Scientist: The target is a bacterial SprA-related family protein: MKIVLNAIGGNSYTVTSAPLDNKKTENIITDPKIQQEISKLQATDSKVRAHEMAHQAAGGGFAGAPSYTTVKGPDGKEYAVGGEVPIKIVKGKTPDETIKNMRQIKAAALAPADPSPQDLKVAQTADLIASKAEQEKNQQNSNDTQTTHKIDFYA

The starting nanobody, numbered sequentially along its chain, is: QVKLEESGGGSVQTGGSLRLTCAASGRTSSIKAMGWFRQAPGKEREFVSGILWKDGITGYADSVKGRFTISRDNAKNTVDLQMNSLKPEDTAIYYCAASSSYSIGKSEERYEYWGQGTQVTVSS

Colleague: All structures and binding effects here are model predictions, and experiments might show something different.

Scientist: What does mutating the binder's isoleucine 104 to glutamate do?

Colleague: Predicted affinity is far lower. Ile104, in CDR3, lies against the target's Val81 and makes backbone hydrogen bonds with Val81 and Thr69. With glutamate, no reliable pose emerges. A charge probably suits this greasy spot poorly.

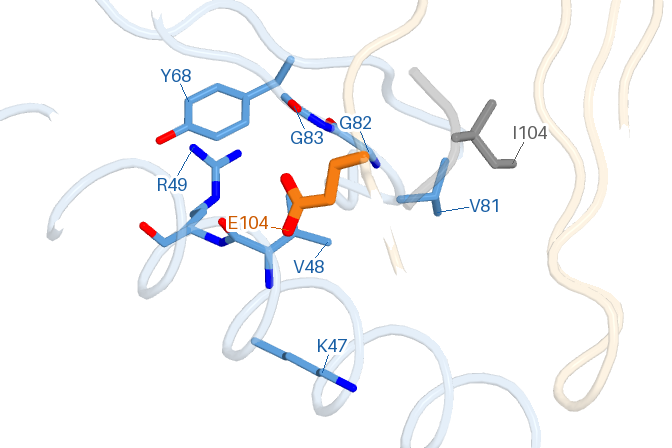
Isoleucine 104 to glutamate, overlaid on the earlier pose near Tyr68 and Val81, with the old side chain gray, the new orange and target residues blue. Each close-up shows one of several predicted models, with close polar atoms joined by dashes; the text follows the consensus of the predictions, so the two can differ.

Scientist: And isoleucine 104 to asparagine?

Colleague: This is predicted to be strongly deleterious, again leaving the pose uncertain. Asparagine is neutral, so charge alone cannot explain both results. Nonpolar contact with the target's Val81 likely helps hold the backbone bonds in place.

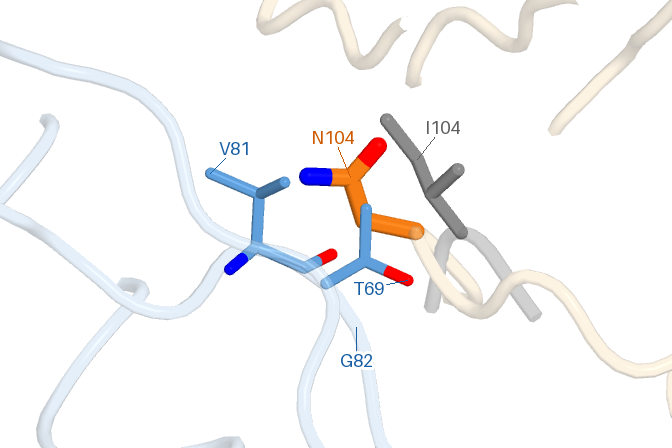
Isoleucine 104 to asparagine, overlaid on the earlier pose beside target Thr69, Val81 and Gly82.

Scientist: What about isoleucine 57 to alanine with glutamate 109 to aspartate?

Colleague: The modelled interface deteriorates. Ile57, in CDR2, spans the target's helical Lys40, Leu41 and Thr44 plus Val81, while alanine reaches only Val81. In CDR3, Glu109 grazes the target's Gln118, whereas aspartate sits near the like-charged target Glu84. Either mutation could be responsible.

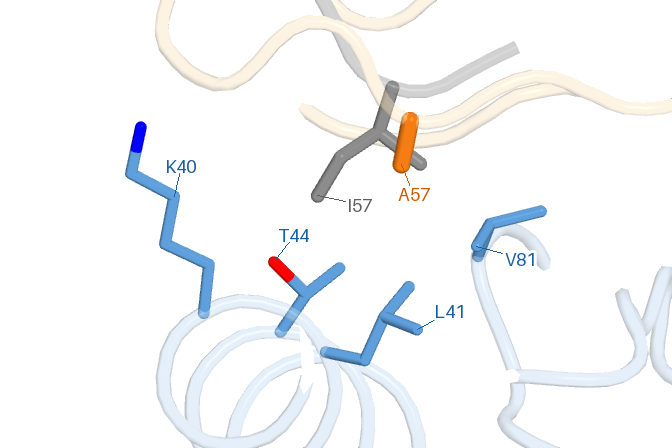
Isoleucine 57 to alanine, with target Lys40, Leu41, Thr44 and Val81.

Scientist: Suppose the step is isoleucine 57 to leucine with arginine 110 to lysine?

Colleague: Predicted affinity is higher, making this the current lead. Leu57 keeps the target's Leu41, Thr44 and Val81 but leaves Lys40, which gains a hydrogen bond with the binder's Asp55 backbone. Lys110 stays against the target's Glu84, without arginine's bond to the Gly83 backbone. Neither mutation can take sole credit.

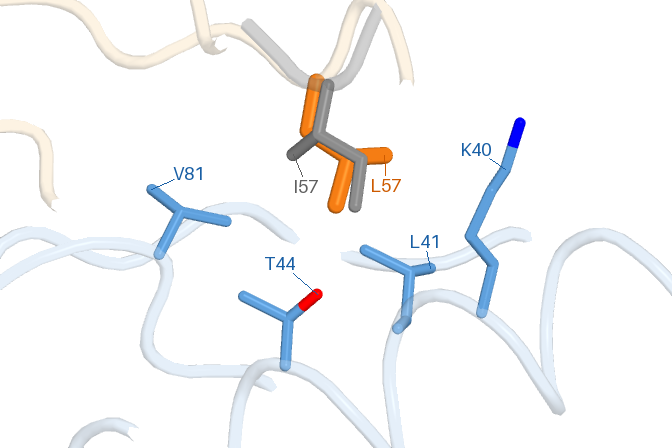
Isoleucine 57 to leucine, with target Lys40, Leu41, Thr44 and Val81.

Scientist: On that lead, how does serine 107 to asparagine fare?

Colleague: The modelled interface deteriorates sharply. Ser107, in CDR3, hydrogen-bonds to the target's Glu84, and with asparagine the binder has no dependable placement. The bond may need a short hydroxyl's exact reach.

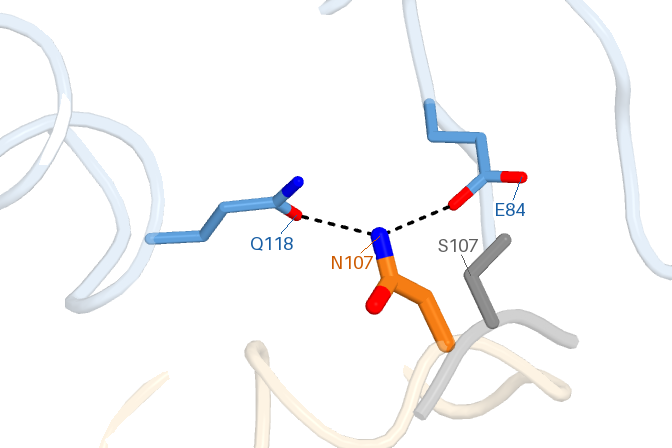
Serine 107 to asparagine, with target Glu84 and Gln118.

Scientist: And glycine 105 to asparagine with lysine 106 to threonine?

Colleague: Predicted affinity drops steeply. The binder's Gly105 has no lasting target contact, while Lys106 rests against the target's Thr69. The double mutant has no credible pose. Glycine may permit a tight bend in CDR3, but this step cannot separate the two.

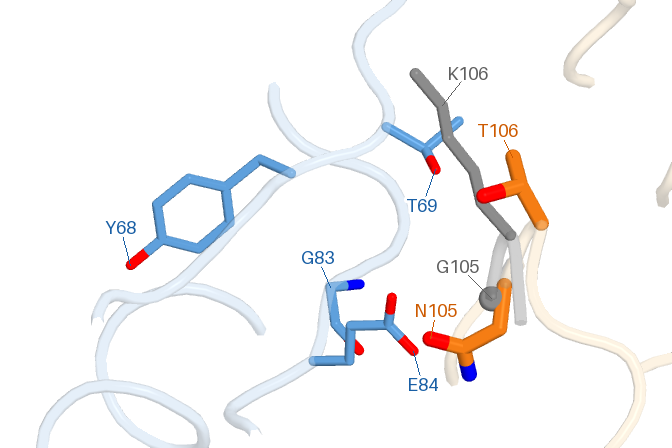
Glycine 105 to asparagine and lysine 106 to threonine, with target Tyr68, Thr69, Gly83 and Glu84.

Scientist: What does lysine 106 to threonine do alone?

Colleague: It is predicted to be strongly deleterious. Thr106 trades contact with the target's Thr69 for a hydrogen bond to Glu84. The binder's Ile104 also stops leaning on Thr69, and its Asp55 leaves the target's Lys40. Lysine's long side chain seems to help seat the loop.

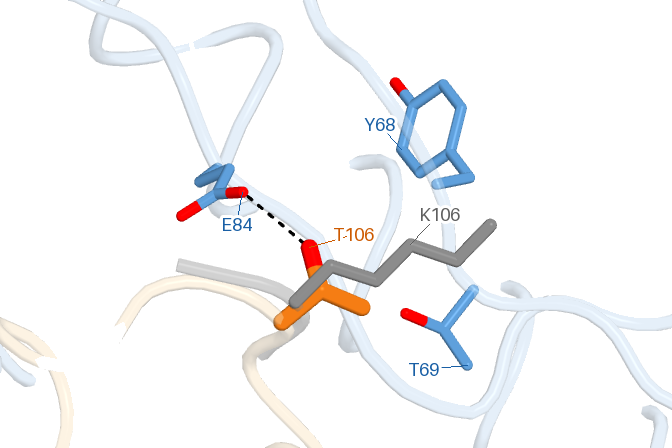
Lysine 106 to threonine, with target Tyr68, Thr69 and Glu84.

Scientist: And serine 101 to alanine together with lysine 106 to threonine?

Colleague: Predicted affinity is much lower than the current lead's. Ala101 and Thr106 only skim the target's Ser116 and Thr69, which their predecessors rest against. The binder's Tyr102 gains contacts with the target's Thr44 and Lys47, but Asp55, Ile104 and Lys110 each lose one. Thr106 is costly by itself, so alanine's share is unclear.

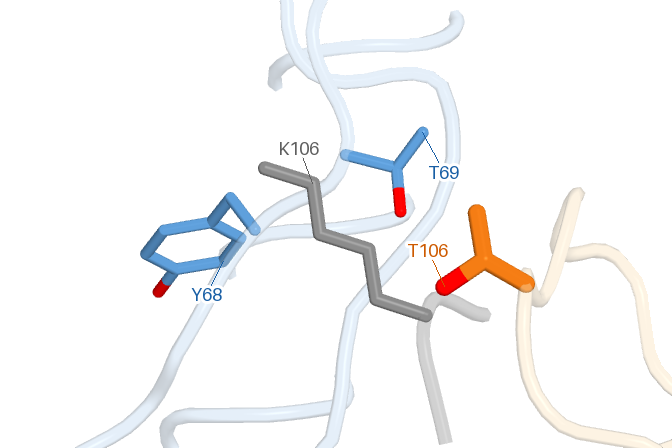
Lysine 106 to threonine, with target Tyr68 and Thr69.

Scientist: What happens with leucine 52 to tryptophan and leucine 57 to valine?

Colleague: The modelled interface deteriorates greatly. In CDR2, Leu52 brushes the target's Thr44 and Val81, and Leu57 covers those and Leu41. The variant finds no convincing pose. Tryptophan may crowd the site, or valine may fall short.

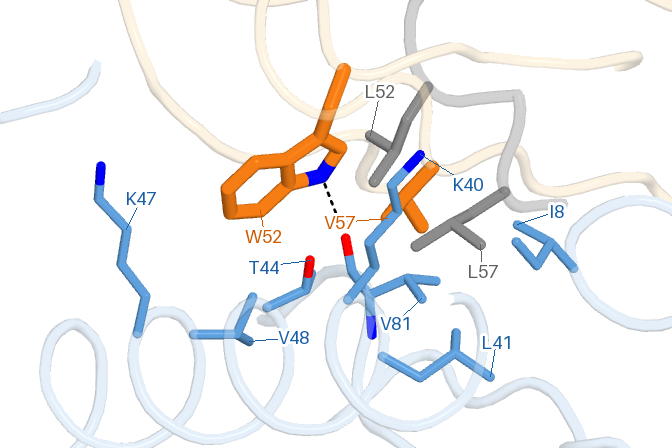
Leucine 52 to tryptophan and leucine 57 to valine, with target Leu41, Thr44, Val81 and neighbors.

Scientist: How about leucine 57 to glutamine?

Colleague: That is predicted to be beneficial, and it becomes the current lead. Gln57 keeps leucine's contacts and adds hydrogen bonds to the target's Thr44 and Lys40 backbone. The binder's Leu52 settles against Val81, though Asp55 loses its bond to Lys40. A carbon stem with a polar tip appears to suit this partly polar helix.

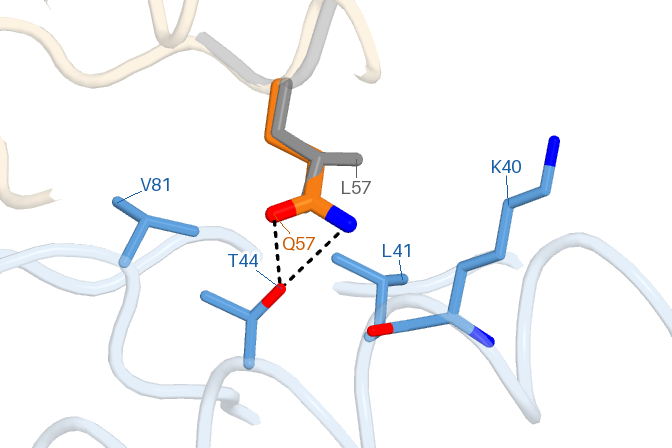
Leucine 57 to glutamine, with target Lys40, Leu41, Thr44 and Val81.

Scientist: From there, glycine 59 to methionine with serine 107 to glycine?

Colleague: Predicted affinity is far lower. Met59, in CDR2, lies against the target's Thr69 and Val71, where glycine only grazes Thr69. Gly107 cannot keep serine's bond to the target's Glu84, although the binder's Lys110 forms a salt bridge there. Gln57 loses its hydrogen bonds and Ile104 its bond to Thr69. Those losses plausibly outweigh the gains.

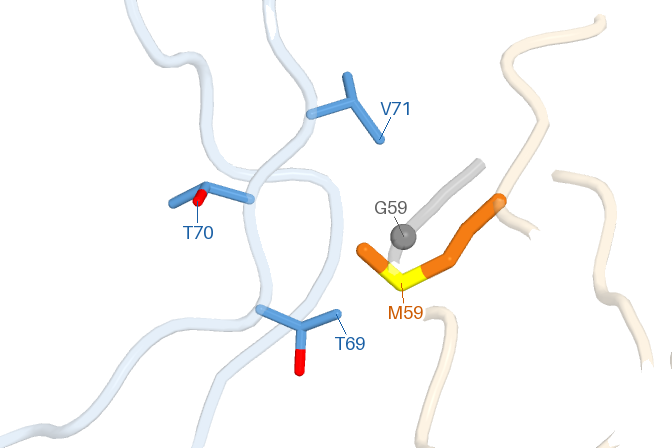
Glycine 59 to methionine, with target Thr69, Thr70 and Val71.

Scientist: What about leucine 52 to valine with glutamate 112 to aspartate?

Colleague: The pair is predicted to be highly deleterious. Leu52 touches the target's Val81, and Glu112, in CDR3, its Pro117. With both shortened, the pose is uncertain, perhaps because one or both no longer reach.

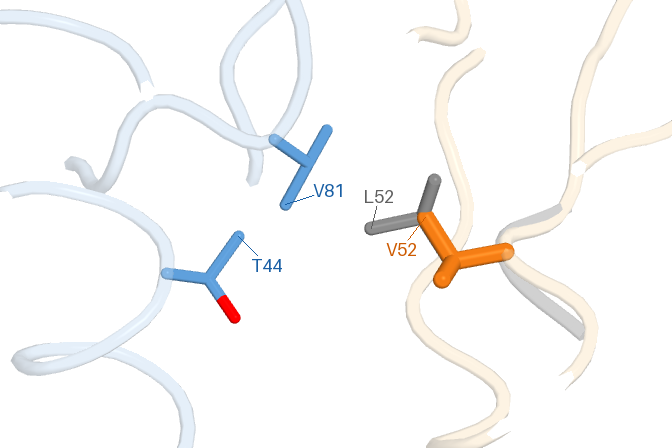
Leucine 52 to valine, overlaid on the earlier pose beside target Thr44 and Val81.

Scientist: And serine 100 to threonine with serine 101 to tyrosine?

Colleague: The modelled interface improves, so both carry forward into the current lead. Thr100, like serine, hardly meets the target's Pro117. Ser101 only skims Ser116 and Pro117, but Tyr101 lies against both, plus the target's His51 and Asp114, hydrogen-bonding to the latter two. Its ring and hydroxyl probably supply the gain, though no step isolates it.

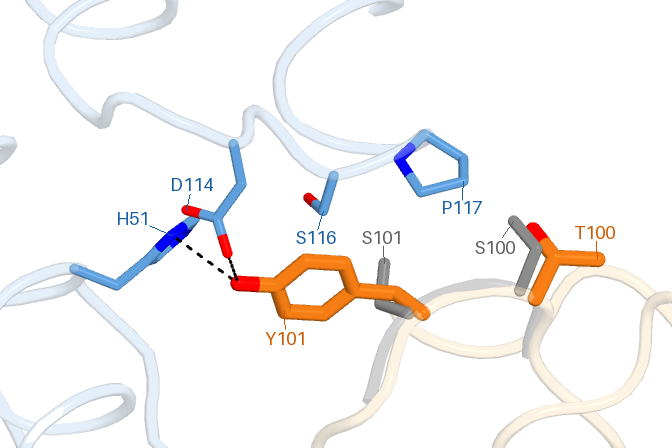
Serine 100 to threonine and serine 101 to tyrosine, with target His51, Asp114, Ser116 and Pro117.

Scientist: What does glutamine 57 to alanine do to that lead?

Colleague: Predicted affinity is lower. Alanine touches only the target's Val81, giving up the hydrogen bonds to Lys40 and Thr44 and the contact with Leu41. This position apparently needs enough length to reach the helix.

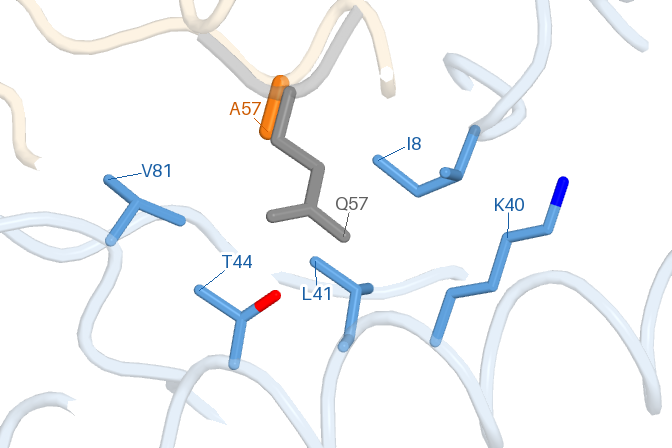
Glutamine 57 to alanine, with target Ile8, Lys40, Leu41, Thr44 and Val81.

Scientist: How do threonine 100 to leucine and isoleucine 104 to histidine fare?

Colleague: The modelled interface deteriorates severely, with no trustworthy pose. Thr100 is marginal to the interface, while Ile104 nestles against the target's Thr69 and Val81. Given the earlier polar replacements at 104, histidine is the likelier cause.

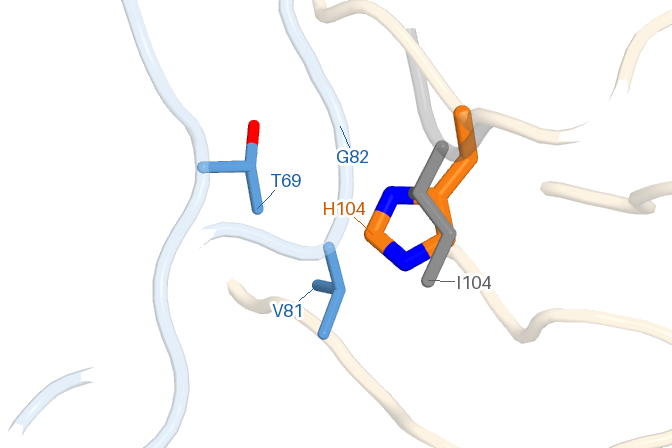
Isoleucine 104 to histidine, with target Thr69, Val81 and Gly82.

Scientist: And isoleucine 104 to glycine with serine 107 to lysine?

Colleague: Predicted affinity is much lower, and no pose is reliable. Glycine removes the side chain facing the target's Thr69 and Val81. Lysine might seem a match for the target's Glu84, but it replaces a serine bonded there through both backbone and hydroxyl. Either loss might suffice.

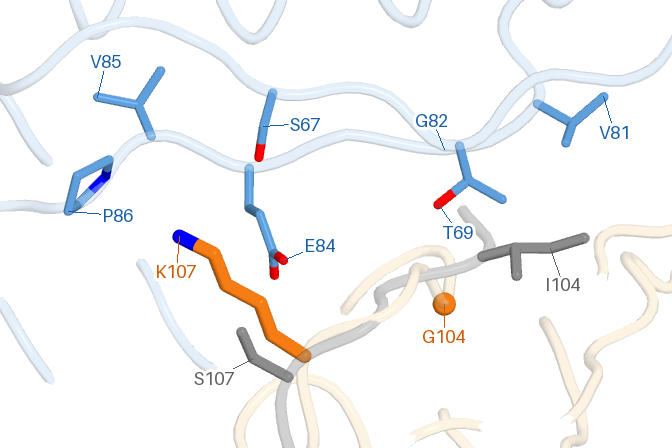
Isoleucine 104 to glycine and serine 107 to lysine, overlaid on the earlier pose near target Thr69, Val81 and Glu84.

Scientist: What about leucine 52 to tryptophan with isoleucine 104 to glutamine?

Colleague: This is predicted to be strongly deleterious. Leu52 and Ile104 both touch the target's Val81, and the variant cannot be placed with confidence. Added bulk, added polarity or both may disrupt that nonpolar cluster.

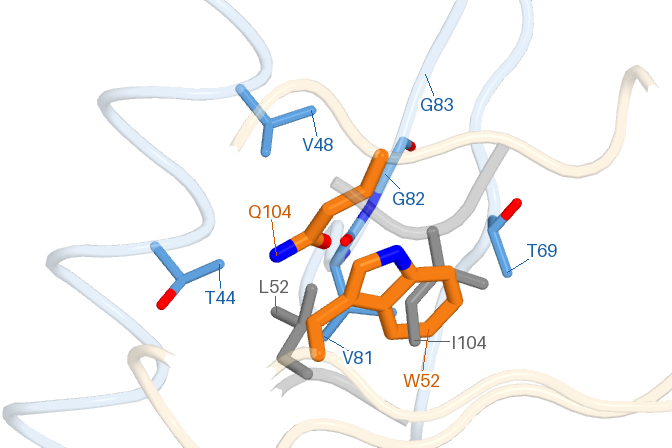
Leucine 52 to tryptophan and isoleucine 104 to glutamine, overlaid on the earlier pose near target Thr44, Thr69 and Val81.

Scientist: Which design comes out best overall?

Colleague: The current lead, with Gln57, Thr100, Tyr101 and Lys110. Its modelled interface is confident and its predicted affinity far higher than the starting design's: QVKLEESGGGSVQTGGSLRLTCAASGRTSSIKAMGWFRQAPGKEREFVSGILWKDGQTGYADSVKGRFTISRDNAKNTVDLQMNSLKPEDTAIYYCAASTYYSIGKSEEKYEYWGQGTQVTVSS

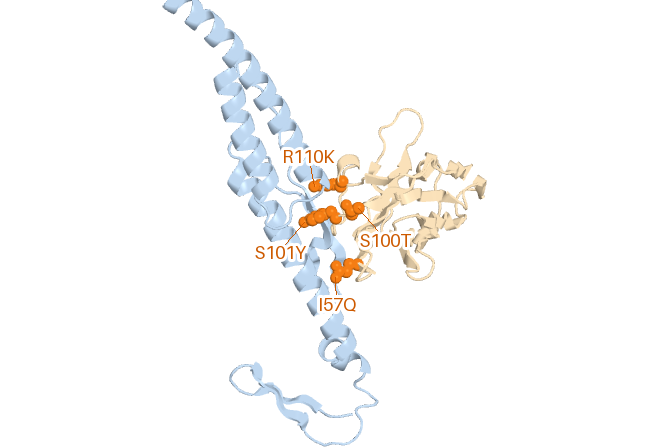
The final complex, with the target pale blue, the binder pale orange and side chains that differ from the start as orange spheres.

Scientist: So what does this target want from a binder?

Colleague: The predictions favor a CDR3 fastened to the target's strands: nonpolar Ile104 against Val81 and Thr69, long Lys106 beside Thr69, and small hydroxyls at 103 and 107 bonding to the Gly83 backbone and Glu84. On the flanks, they favor glutamine at 57 for the Lys40 to Thr44 helix, leucine at 52 for Val81, and probably tyrosine at 101 for His51, Asp114 and Pro117.

They disfavor polar or charged residues at 104, threonine at 106, asparagine at 107 and alanine at 57. Resizing Leu52 also looks risky, though it only occurs alongside other mutations. New contacts seem to offer little when they come at the cost of these anchors.